A tryptophan in a loop is the most distinctive residue of this site, an otherwise largely helical surface on a stress-response A/B barrel domain-containing protein from unclassified Spirochaetota. All structures and binding outcomes here came from computation, with nothing measured.

Target: MIEHIVMWRMKDENKAENTAEMISKLRSLKDKVWVIRALRAGTDFNGGDNAYDVGLAVTLNSRADLEIYQKHPEHQRVGEFVRSVTTERAVVDFEYQG

Starting 94-residue minibinder: GLGSGLSGVNRKYLSPESEKLVEEFDVLFDEYAKDMEKTKNNKEFLKVARKHSGKLKEVAEKVKKIDPNWTVEYLYMPDEDGEEVLFVYLYANQ

A model of the two together, with the target as the first chain:
């Protein structure tokens, strides 16, 4: 099993509207990209200087499925919107026994 | 449809010439994405990518030559026979 974890900081401009749209677009991938086993997206609730604004966790079966996910055109469409509304991105990909 | 979903791209800084080419790319990318919605396995996925990658590359290269605010990214994934399959992405974030 693969867990793909991403977090972002949002641009200040239209932050509330853009955050809601971003989460909606991220969540829509579950129905469009068949390799996704599970997907969760949401906003940070705790805050703080080190806190990011939006988090994503995606579960996939294999490294090969992660490549398909990342190269899928529906992922690219969401990514283009995400890049337009965010300032920072951090990612970790790790394997675990499913 | 999906062009409106890309409204977050900063179109304000596009040249008139590159704007037409980017719109052409968006139309081709929409066709590509529609075909990909039908795929449910690795073989179908790679077949669709091969079908569309050449034309996407052609238009993306034209955009890159005209407008330095656009980046073309080339990604590759091997098929069952080890042959590389091209994926082409175009974005404005330079």
């Amino acid at each position: 099993m693969i867990e793909h974890i991403v977090m972002w900081r949002m641009k200040d401009e239209n932050k509330a509207e853009n955050t809601a749209e971003m989460i909606s677009k991220l969540r829509s991938l579950k129905d469009k990209v068949w390799v996704i086993r599970a997907l969760r997206a949401g906003t940070d609730f705790n805050g703080g200087d080190n806190a990011y604004d939006v988090g994503l966790a995606v579960t996939l079966n294999s490294r090969a499925d992660l490549e398909i996910y990342q190269k899928h055109p529906e992922h690219q469409r969401v990514g283009e919107f995400v890049r337009s509304v965010t300032t920072e991105r951090a990612v970790v990909d790790f394997e675990y026994q499913g | 449809g999906l062009g409106s979903g890309l409204s977050g791209v900063n179109r304000k800084y596009l040249s008139p010439e590159s704007e037409k080419l980017v719109e052409e790319f968006d139309v081709l990318f929409d066709e590509y994405a529609k075909d990909m919605e039908k795929t449910k396995n690795n073989k179908e996925f790679l077949k669709v990518a091969r079908k569309h990658s050449g034309k996407l590359k052609e238009v993306a290269e034209k955009v890159k030559k005209i407008d330095p605010n656009w980046t073309v990214e080339y990604l590759y994934m091997p098929d069952e026979d080890g042959e590389e399959v091209l994926f082409v992405y175009l974005y404005a974030n330079q």

The binder's first helix lay against target P73 and R77, its second helix met W34 and I68, and two strands covered K71. Below, edited residues are the binder's, and the partners they touch are the target's.

## Variant 1: L6M, G8F

Both positions sat in a loop, where L6 grazed target E80 and G8 had no steady partner. The edits were predicted to make binding little different. M6 still only grazed E80 and F8 found no lasting contact, so the starting design stayed.

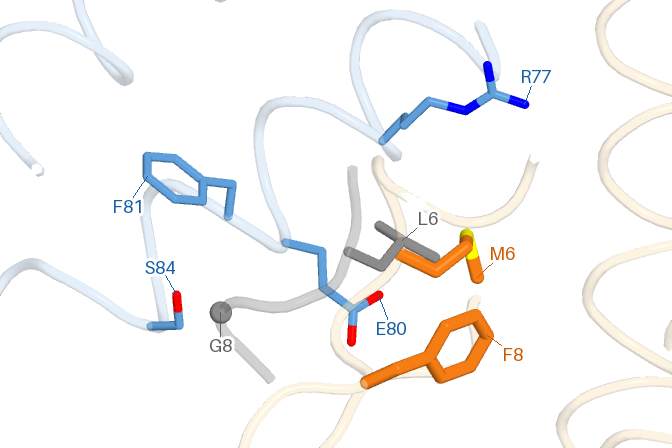
L6M and G8F near target R77, E80, F81 and S84, with old side chains gray, new ones orange and target residues blue. These views use one predicted model apiece and draw its polar contacts as dashes; the text follows the consensus of the predictions, so the two can differ.

## Variant 2: D30P, F45D, F87D

First-helix D30 formed a salt bridge with target R77, second-helix F45 packed against W34, I68, K71 and H72, and strand residue F87 lay on K71. Once edited, the binder was expected to grip far more loosely than the running best. No reliable pose emerged. Proline could have disrupted the helix, and either aspartate could have spoiled nonpolar packing.

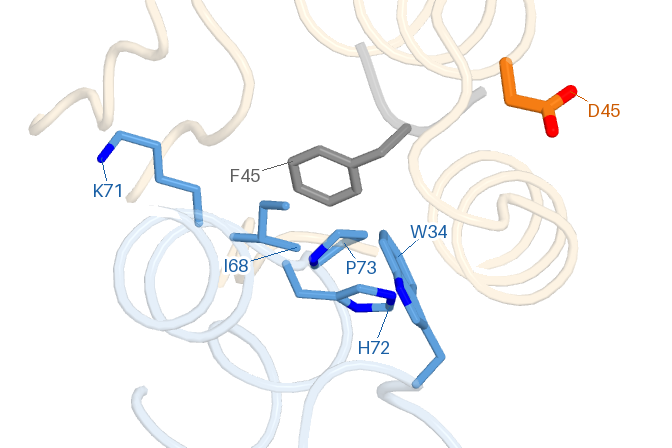
F45D, laid onto the earlier pose, beside target W34, I68, K71 and H72.

## Variant 3: M36V, F45Y

First-helix M36 rested on target P73, and F45 filled the patch beside W34. In simulations, this variant was predicted to bind far less favorably than the running best. V36 touched H72 and P73, while Y45 hydrogen-bonded to the K71 backbone but lost W34. The new bond perhaps came at the expense of better packing, though valine may also have hurt.

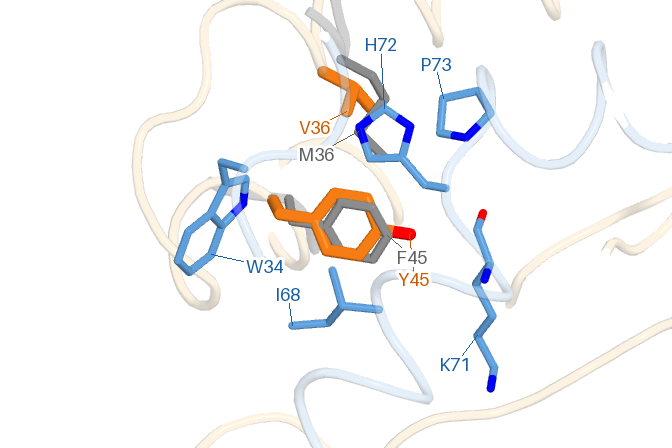
M36V and F45Y among target W34, I68, K71, H72 and P73.

## Variant 4: M77L, F87I, L90V

On the strands, M77 touched target E67, I68 and K71, F87 touched K71, and L90 brushed E80. The variant's predicted binding fell far short of the running best, with no dependable pose. All three replacements were hydrophobic, suggesting that shape mattered too.

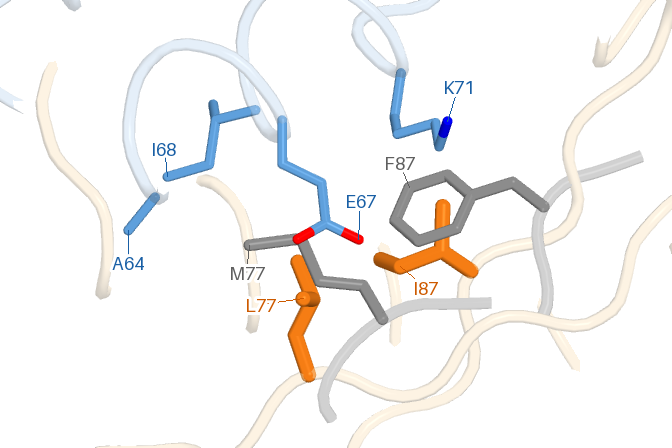
M77L and F87I near target A64, E67, I68 and K71.

## Variant 5: L2V, E37N

Loop residue L2 lay against target R77, and first-helix E37 sat near the like-charged E74. The modelled variant looked like a better binder than the running best. The pose shifted, leaving V2 skimming E21 and K25, while N37 packed against E74 and hydrogen-bonded to it. Relief of charge repulsion was a plausible reason, though neither edit was tested alone. Both were carried forward.

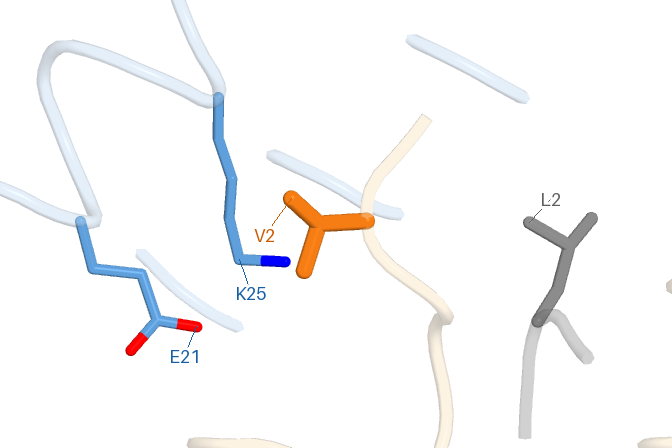
L2V near target E21 and K25, with the old binder laid onto the new pose.

## Variant 6: S4Y, F45D

Loop residue S4 had no steady partner, and F45 now contacted target I68, K71 and H72. These edits were predicted to make binding much weaker. Again no trustworthy pose appeared, and the shared edit F45D, which put a charge in place of a packed ring, was the likelier cause.

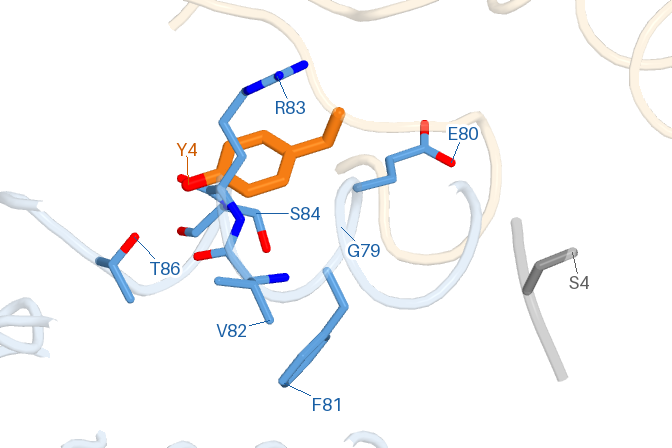
S4Y, laid onto the earlier pose, near target E80, F81, R83 and S84.

## Variant 7: G8F, F29W, F45W

G8 lacked a regular contact, first-helix F29 lay across target P73, Q76 and R77, and F45 met I68, K71 and H72. With the edits made, the expected grip was much looser than the running best's. F8 grazed R77 and E80, W29 hydrogen-bonded to the P73 backbone but left R77, and W45 lost H72. The pose moved and binder M77 and Y91 lost contacts, suggesting that the larger rings fitted poorly.

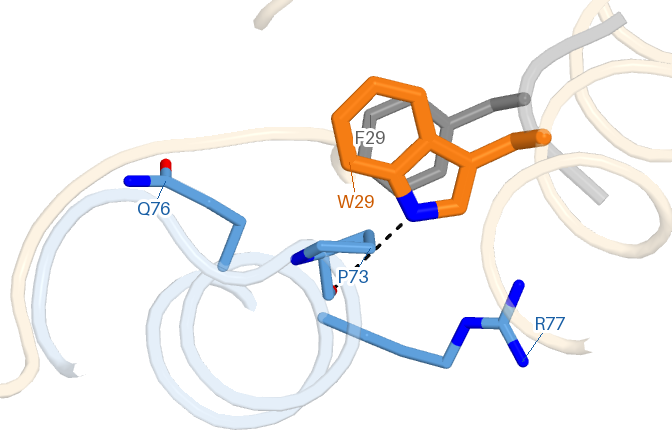
F29W beside target P73, Q76 and R77.

## Variant 8: K40R, N42V, Y91F

Loop residue K40 brushed target W34, second-helix N42 leaned on I68, and strand residue Y91 lay on R83. In simulations of the complex, the variant was predicted to bind more favorably than the running best. R40 made a backbone hydrogen bond with W34, V42 and F91 kept the old partners, and binder F45 regained W34, although F29 lost Q76. Valine probably suited the nonpolar I68 better than asparagine had, but the credit could not be divided. All three edits were kept.

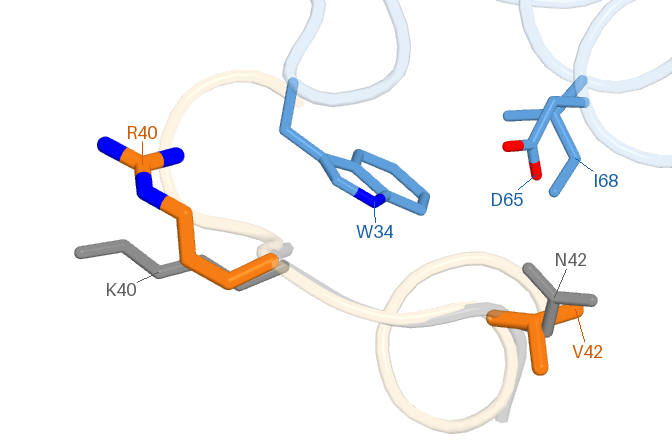
K40R and N42V near target W34, D65 and I68.

## Variant 9: G5W, M77R

Loop residue G5 had no stable contact, and M77 packed against target I68 and K71. Computed binding badly underperformed the running best. W5 reached R77, and the binder's new arginine formed a salt bridge with E67 but sat near the positive K71 and lost I68. Binder R40 and F45 also let go of W34, and R11 of E80, so the new contacts apparently cost more than they brought.

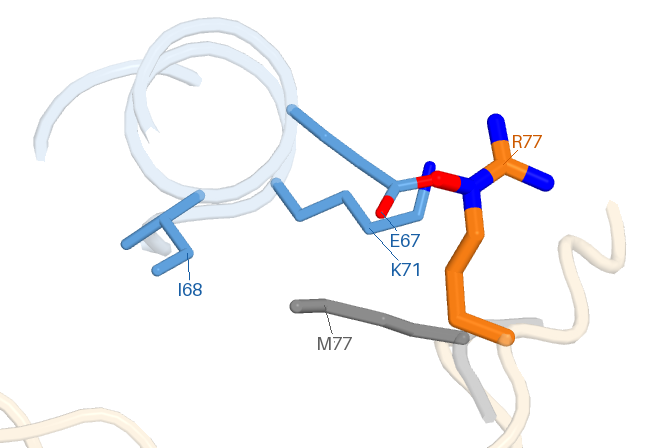
M77R beside target E67, I68 and K71.

## Variant 10: R11K, A33I

Loop residue R11 formed a salt bridge with target E80, and first-helix A33 sat on P73. The modelled variant looked like a worse binder than the running best. K11 held no steady contact, while I33 spread over P73, E74 and R77. Either the lost bridge or the extra bulk could have been responsible.

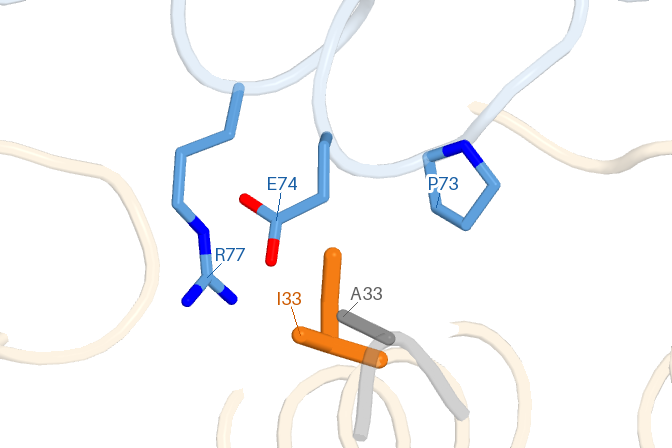
A33I against target P73, E74 and R77.

## Variant 11: V9G, F91Y

Loop residue V9 packed against target E80 and F81, and F91 against R83. The edits left predicted binding about the same, and were not kept. G9 only grazed S84 and Y91 only grazed R83, while binder Y89 gained packing on K71. The lost contacts seemed dispensable.

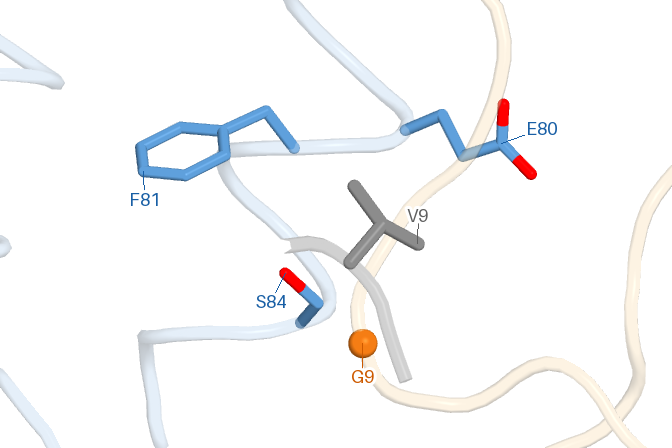
V9G near target E80, F81 and S84.

## Variant 12: S7H, N37L, T39V

Loop residues S7 and T39 brushed target F81 and W34 respectively, and N37 hydrogen-bonded to E74. Once edited, the binder was expected to grip about as tightly as the running best, which stayed in place. H7 remained peripheral, L37 packed against K32 and E74, and V39 against W34. Losing the negative charge at binder position 37 may therefore have mattered more than gaining a hydrogen bond.

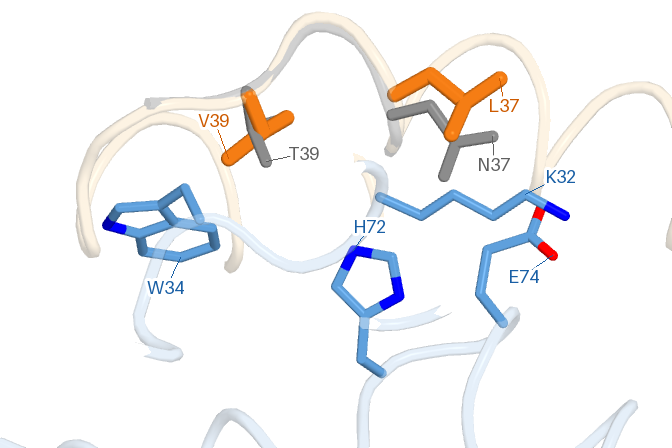
N37L and T39V near target K32, W34, H72 and E74.

## Variant 13: F25Y, Y89F

First-helix F25 had no steady target contact, while strand residue Y89 hydrogen-bonded to the K71 backbone and touched Q76. In simulations, this variant's predicted binding was more favorable than the running best's. Y25 stayed out of contact, and F89 packed against both K71 and Q76. Binder F29 regained Q76, while F91 lost R83. Dropping the hydroxyl perhaps let the ring settle against the lysine's nonpolar stem, though an indirect effect of Y25 remained possible. Both edits were carried forward.

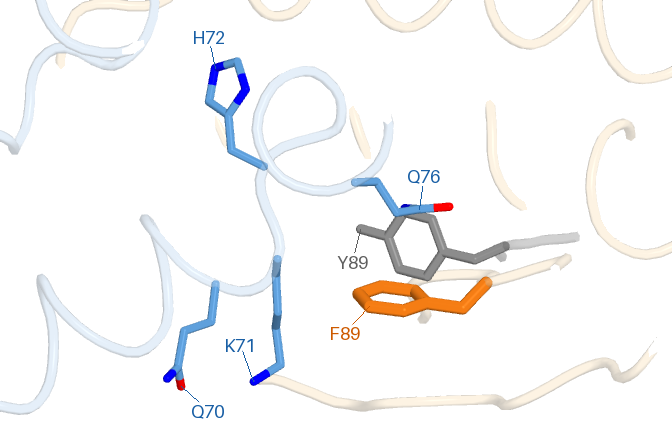
Y89F beside target Q70, K71, H72 and Q76.

## Variant 14: N41R, F45R

Loop residue N41 grazed target W34, and F45 packed against W34, I68, K71 and H72. The variant's predicted binding trailed far behind the running best. No credible pose was found, plausibly because arginine replaced ring packing with a positive charge near K71.

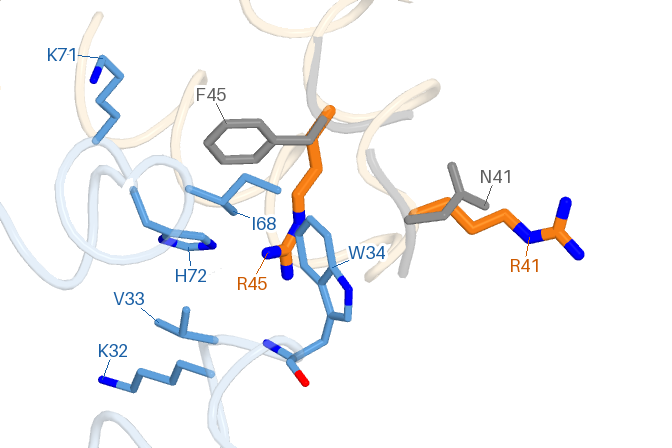
N41R and F45R, laid onto the earlier pose, near target K32, W34, I68, K71 and H72.

## Variant 15: M36F, N41S

M36 rested on target P73, and N41 lightly touched W34. As modelled, this looked like a much worse binder than the running best. F36 and S41 kept the same partners, so the contacts did not explain the drop.

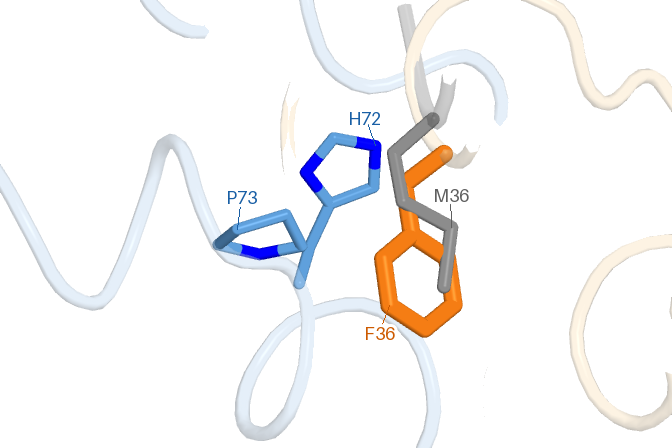
M36F beside target H72 and P73.

## Variant 16: M36I, R40I

M36 lay on target P73, and R40 made its backbone hydrogen bond with W34. These edits were predicted to make binding weaker. I36 touched H72 and P73, I40 merely brushed W34, and binder F45 lost K71, although T39 gained a backbone bond to W34. Isoleucine may have fitted less well than the flexible side chain at either position.

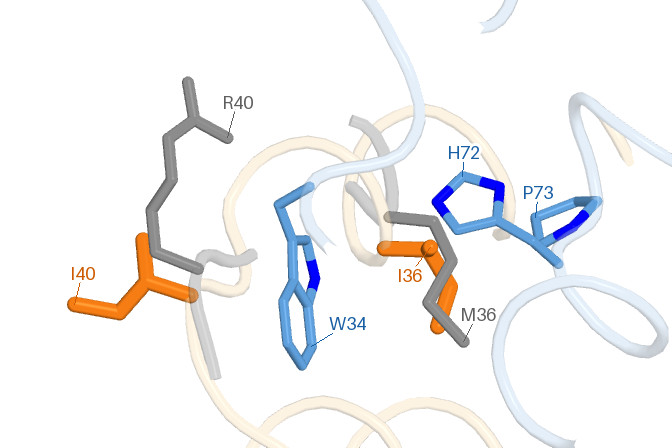
M36I and R40I near target W34, H72 and P73.

## The overall best

Variant 13 was the best design, carrying L2V, F25Y, E37N, K40R, N42V, Y89F and Y91F. Its interface was confidently modelled, and its predicted binding was far better than the starting design's.

Final sequence: GVGSGLSGVNRKYLSPESEKLVEEYDVLFDEYAKDMNKTRNVKEFLKVARKHSGKLKEVAEKVKKIDPNWTVEYLYMPDEDGEEVLFVFLFANQ

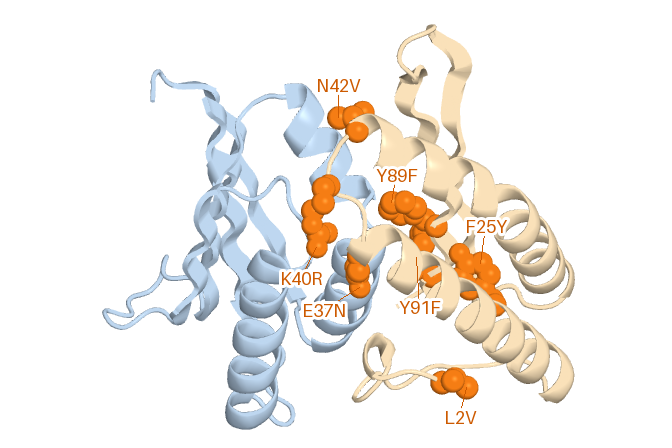
The final complex, with the target pale blue, the binder pale orange and side chains that differ from the start as orange spheres.

## What this target wants

The predictions favored phenylalanine at binder position 45, against target W34, I68, K71 and H72. Every variant with a charged or larger residue there fared far worse, though always alongside other edits. They also favored nonpolar packing around target I68 and K71, supplied by binder V42, L75, M77, F87 and F89.

Target P73 was best covered by binder F29, Y32, a small A33 and a flexible M36, and no variant replacing that methionine held up. The preferred polar arrangement had binder D30 paired with target R77, R11 with E80, R40 at W34 and an uncharged residue at position 37 facing E74.

The predictions argued against an acid beside target E74, a positive charge beside K71, and extra bulk or branching in the packed center. A new hydrogen bond or salt bridge did not rescue variants that gave up that packing.